# A helical minibinder against a Rhizobium DUF551 protein

The binder covered a patch of the DUF551 domain-containing protein from Rhizobium where strands displayed aromatic side chains, bordered by a short helix and glycine-containing loops.

Target sequence: MELKWQTISDRSKVKDGRQIIIGAQDEAGFHYNVVFYHQPLEVWYGGPGIKVRDEDIERWAEIPAPE

Starting binder: SRAVLLEIRTLLTSVMINMEDNGLTDSTVYKRLAVLWDKVAAVQASGKPPSRALLKEFASDLKSLIKDFYREFDVSDKHKTLFRSGMKEIEAAL

The two are predicted to dock like this:
Amino acid sequence: MELKWQTISDRSKVKDGRQIIIGAQDEAGFHYNVVFYHQPLEVWYGGPGIKVRDEDIERWAEIPAPE
Amino acid sequence: SRAVLLEIRTLLTSVMINMEDNGLTDSTVYKRLAVLWDKVAAVQASGKPPSRALLKEFASDLKSLIKDFYREFDVSDKHKTLFRSGMKEIEAAL
């Protein structure tokens, strides 16, 4: 399996509740997280305490479906 | 179905973000919500369709935890209405 990293900001196709992998910077450094787009609050959420604004994502990759 | 699983995740996430924004992450209710969130996420990540029985169990647990949230904390009527509406949609889909 190989992840295809993207830097483009248009993520509209993946804002349907699927999980993606993102890379983003915060105060503690650069982090990779598995997240989904939480429509009601327009944020990417990865679990307890993991919220990332769409504009703060530096790179992202789709997760291939299992075979 | 996966659609119902995602509805459960959506409501669960909305409640958890509300609690996070209000500094309530040390509460027992929040910690139990986080455990439930992890279980839902694991089922989604498996790619295996969840059984109706499992979905009913998740929905029942979520409903109970939301009631505990209301009992322990002063939750606005606006948020209570939103969460109850979300819970009704989940139950109607099961």

All structures here were predicted, and every change in binding was computed from them rather than measured.

On the binder's first helix, T13 lay against target F36, H38 and Y45, while E20 and D21 made polar contacts farther along. From the second helix, W37 covered target F36, Y45, G46 and G47. Each variant was built from and compared with the working design, the best at that point. Mutations always refer to the binder.

## The polar contacts and the aromatic patch

The variant E20D, D21L, Y30H and Q44L was predicted to bind more weakly. Binder E20 had hydrogen-bonded to target Y45 and the G49 backbone. The shorter aspartate lost both bonds and took over the salt bridge to target K51 that D21 had made. Binder H30 rested on target P48, but L44 could not keep glutamine's hydrogen bond to the target G17 backbone.

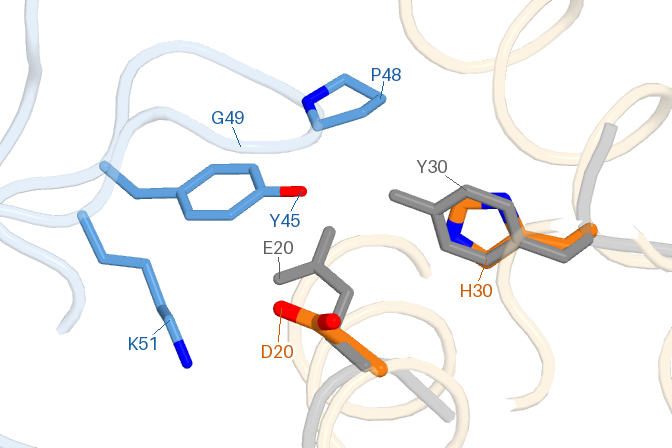
E20D and Y30H are shown near target Y45, P48, G49 and K51, with old side chains gray, new ones orange and target residues blue. Throughout, dashed lines are the polar contacts of just the one model drawn; some don't hold up in repeat predictions, and the text doesn't count them.

With R9N, T13F and E20R, predicted affinity was far lower. The binder could not be placed reliably, so its new contacts were unknown. Phenylalanine may have been too large for threonine's place against the target's aromatic rings, and arginine reversed the charge facing target Y45.

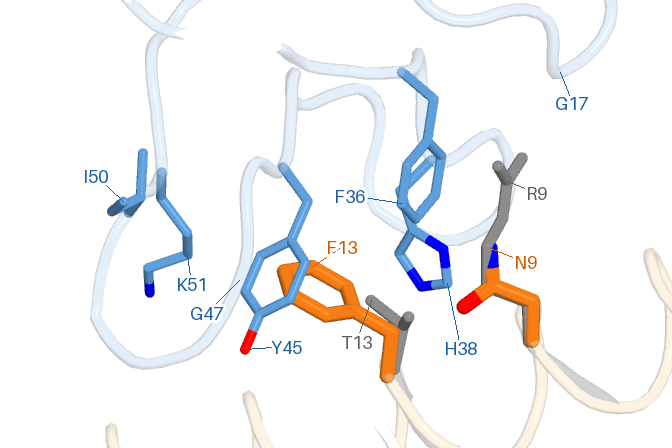
T13F and R9N are overlaid on the earlier pose beside target G17, F36, H38 and Y45.

L6R, R9Q and Q44E left predicted binding about the same. Binder positions 9 and 44 lost their hydrogen bonds to target G17, although Q9 still touched target F36. The new R6 lay against target G17 and bonded to the neighboring D16 backbone, perhaps compensating. The working design was unchanged.

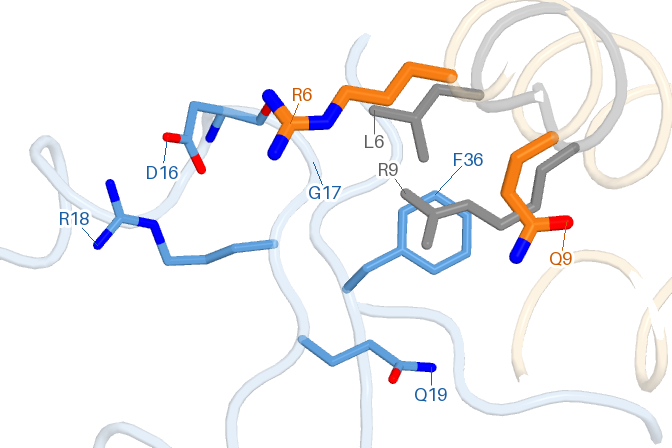
R9Q and L6R appear with target D16, G17 and F36.

## Around the target's P48 loop

Predicted binding was much weaker with M16A, D21K and A34S. Binder S34 still met target P48, but trimming M16 removed its contact with that ring. D21K broke the salt bridge and put a positive charge near target K51. Either loss could have contributed.

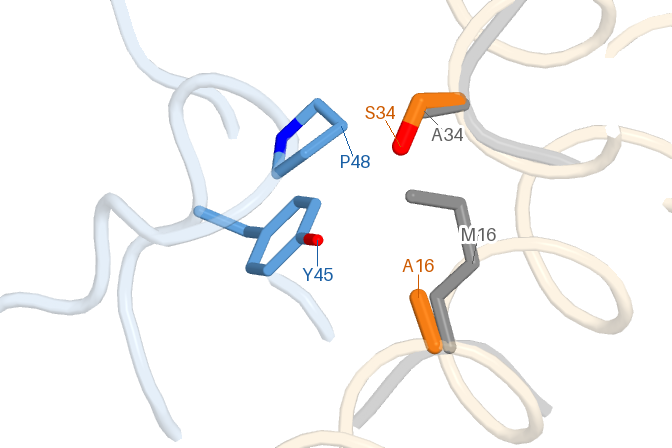
M16A and A34S are drawn beside target Y45 and P48.

The combination I17V, Y30W, A34R and Q44V was predicted to bind far more weakly. Binder V17 kept isoleucine's partners, target L41, Y45 and K51, and both W30 and R34 lay against target P48. However, binder M16 lost that proline, E20 lost its bond to target G49, and V44 made no lasting contact. The larger side chains may have crowded the loop.

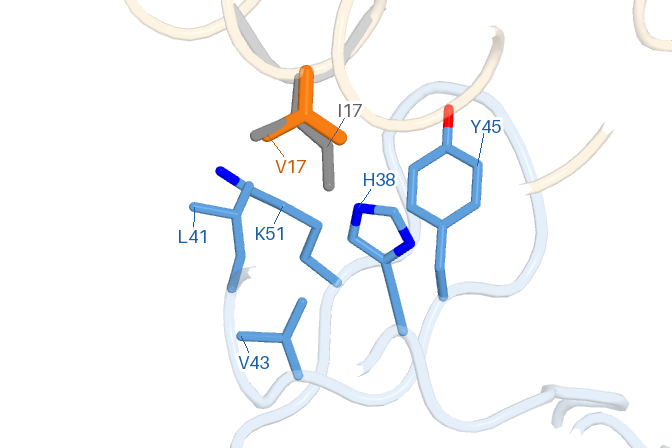
I17V is shown among target L41, Y45 and K51.

T13V, S14V, D21P and A34I gave much lower predicted affinity, with no dependable binding geometry. Valine lacked the hydroxyl with which binder S14 could bond to target H38. Proline removed the charge paired with target K51 and may also have distorted the first helix.

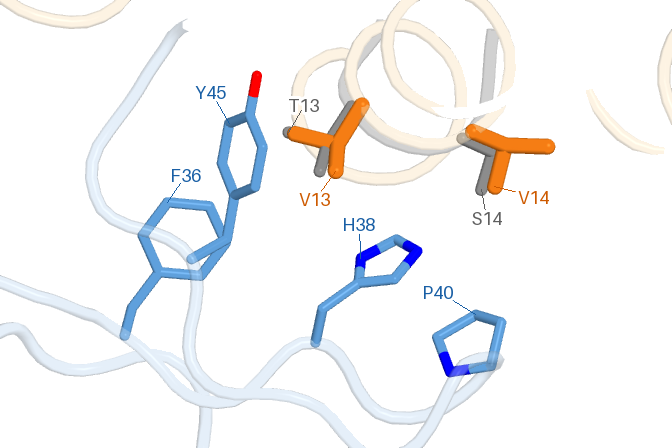
T13V and S14V appear near target F36, H38, P40 and Y45.

For R9N, T13V and A34E, predicted binding was far weaker. Binder V13 retained threonine's aromatic neighbors, while N9 kept target F36 but lost the bond to G17. Binder E34 only grazed target P48, and M16 and E20 lost their holds on the same loop. A charged group plausibly suited this spot less well than alanine's methyl.

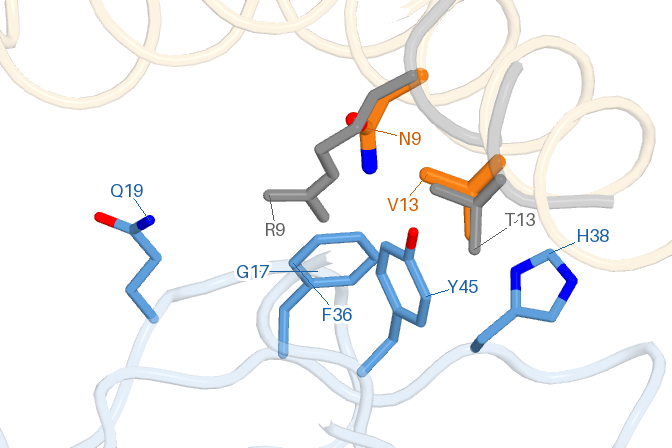
T13V and R9N are drawn with target G17, F36, H38 and Y45.

## Target H38, P40 and the neighboring strands

Predicted affinity was essentially unchanged by R9L, T10I, T13S and S14D, and none was kept. Binder T10 had touched only target P40, whereas I10 also contacted target H38 and hydrogen-bonded to it through its own backbone. In exchange, binder S13 lost contact with that histidine, D14 lost serine's bond to it, and L9 lost the bond to target G17. Gains and losses apparently balanced.

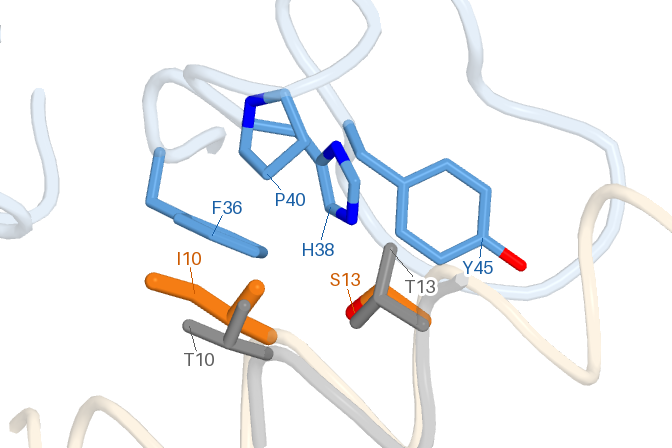
T13S and T10I are shown beside target F36, H38, P40 and Y45.

The variant E7Q, T10V and Q44N was predicted to bind more tightly. Like isoleucine, binder V10 nestled against target H38 and P40 and made a backbone hydrogen bond to the histidine, but here T13 and S14 were retained. Replacing threonine's hydroxyl with a methyl probably suited those rings, though its effect was not isolated. Binder position 7 stayed off the interface, and N44 lost the bond to target G17. All three mutations entered the working design.

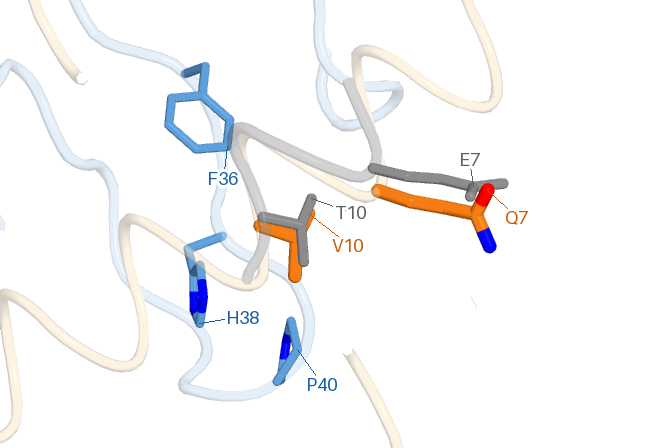
T10V and E7Q appear with target F36, H38 and P40.

R9E, D21S and Y30R lowered predicted affinity sharply, and no trustworthy complex emerged. The binder had given up arginine's bond to target G17, the charge facing target K51 and a ring that now rested on target P48. Their separate costs could not be determined.

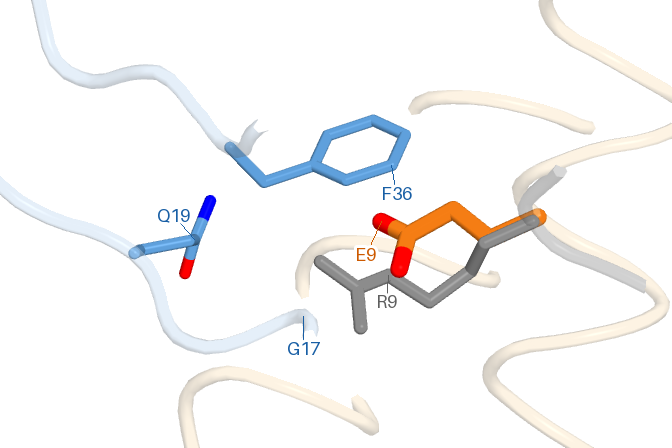
R9E is overlaid on the earlier pose near target G17, Q19 and F36.

With S14F, Y30N, W37A and A45L, the binder was predicted to bind much more weakly, and its placement became uncertain. Binder W37 had covered target Y45, G46 and G47. Glycines leave backbone exposed for a broad ring to lie on, so alanine probably left a gap. S14F also removed the hydroxyl facing target H38.

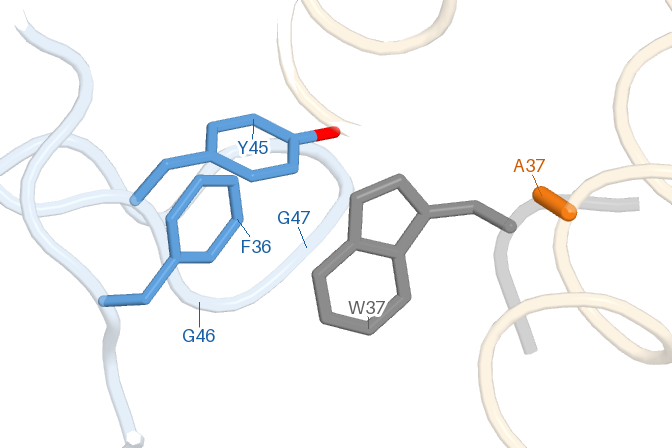
W37A is drawn against target F36, Y45, G46 and G47.

V10I, E20Y, N44R and A45F made predicted binding far weaker, without a reliable arrangement of the chains. Isoleucine had fitted at binder position 10 earlier, so likelier causes were the loss of E20's hydrogen bonds or the added bulk near target Q19.

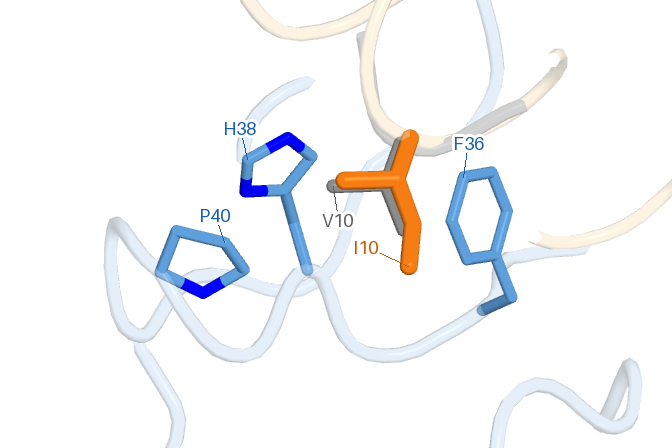
V10I is shown beside target F36, H38 and P40.

Predicted affinity was much lower for V10Q, I17E and A41Y, and the interface could not be modelled with confidence. Two nonpolar contacts had become polar. Glutamate at binder position 17 may have been especially costly, since burying a charge beside target L41 and Y45 would require stripping away its water.

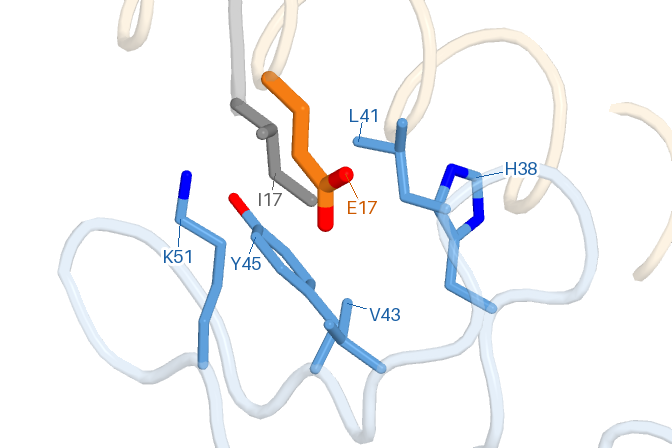
I17E appears among target L41, V43, Y45 and K51.

## The edges at target G17, Q19 and G49

The variant E20H, A41G and N44I was predicted to bind far more weakly. Binder H20 merely brushed target G49 and made neither of glutamate's hydrogen bonds, while G41 and I44 had no stable partners. The binder shifted, separating its L6 from target G17 and breaking the bond between its V10 and target H38. Glycine may also have loosened the second helix.

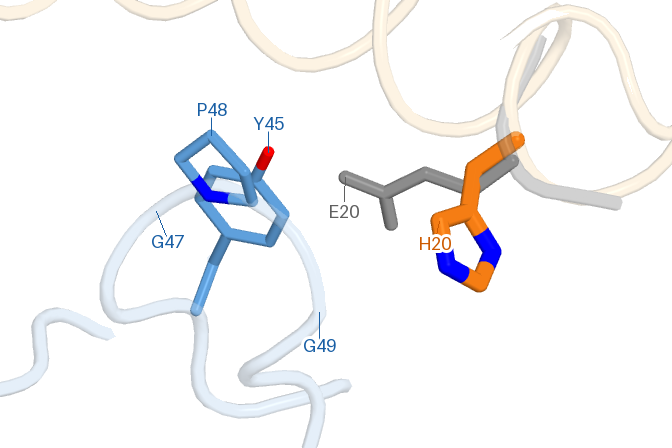
E20H is drawn near target Y45, P48 and G49.

With L6H, R9L, A45L and S60D, predicted binding was stronger. Binder A45 had scarcely reached the target, but L45 settled against target Q19 and I63 and made a backbone hydrogen bond to the glutamine, plausibly extending the interface. Binder H6 and L9 kept contact with target G17 and F36, respectively. Arginine's bond to target G17 disappeared, but binder N44 formed one, and W37 regained target F36. Binder D60 had no steady contact to explain any effect. All four mutations were carried forward.

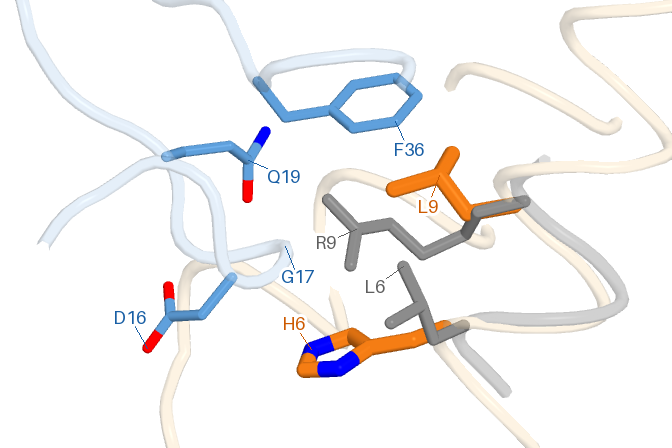
L6H and R9L are shown with target D16, G17, Q19 and F36.

E20Q, W37A, N44Y and S46L gave far lower predicted affinity and no credible binding geometry. The binder lost its tryptophan platform, the charge facing target Y45 and the asparagine that had bonded to target G17 and Q19. Any of these could have mattered.

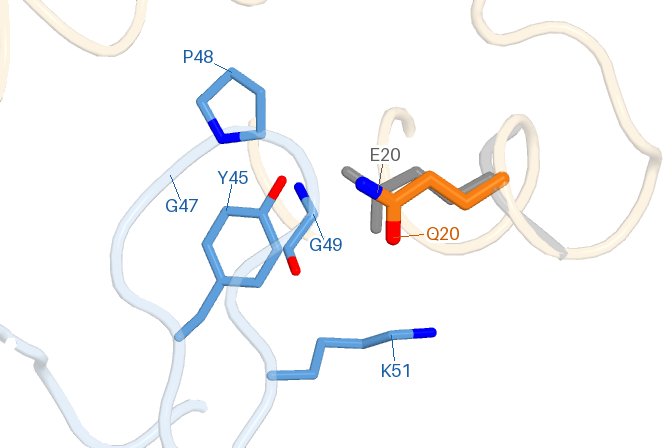
E20Q is overlaid on the earlier pose beside target Y45, G49 and K51.

## The interface as a whole

The best design carried L6H, E7Q, R9L, T10V, Q44N, A45L and S60D, and was predicted to bind much more tightly than the starting binder.

Final binder: SRAVLHQILVLLTSVMINMEDNGLTDSTVYKRLAVLWDKVAAVNLSGKPPSRALLKEFADDLKSLIKDFYREFDVSDKHKTLFRSGMKEIEAAL

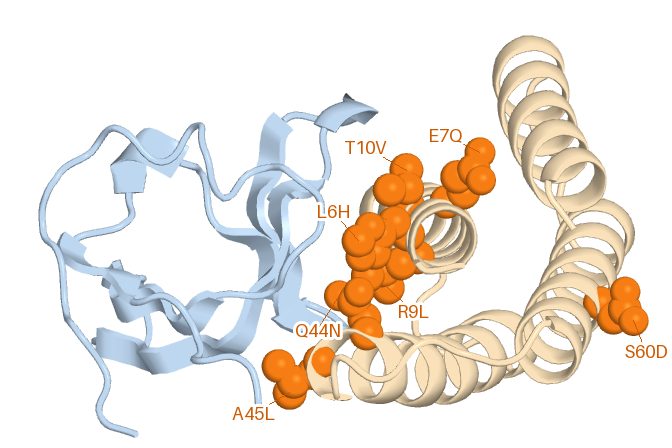
The final complex is shown with the target pale blue, the binder pale orange and side chains that differ from the start as orange spheres.

The predictions favored a binder with compact T13, nonpolar I17 and broad W37 over the target's aromatic strands, and M16, Y30 and a small A34 around target P48. They also favored valine at binder position 10 and serine at 14 beside target H38, with asparagine at 44 and leucine at 45 near target Q19. Leucine sufficed at binder position 9 to cover target F36.

The polar anchors were binder E20, reaching target Y45 and G49, and D21, paired with target K51. Every variant replacing either had weaker predicted binding, although other mutations were always present. With the same caveat, the predictions argued against shrinking binder W37 or M16, adding bulk at 13, or placing a charge at 17 or 34.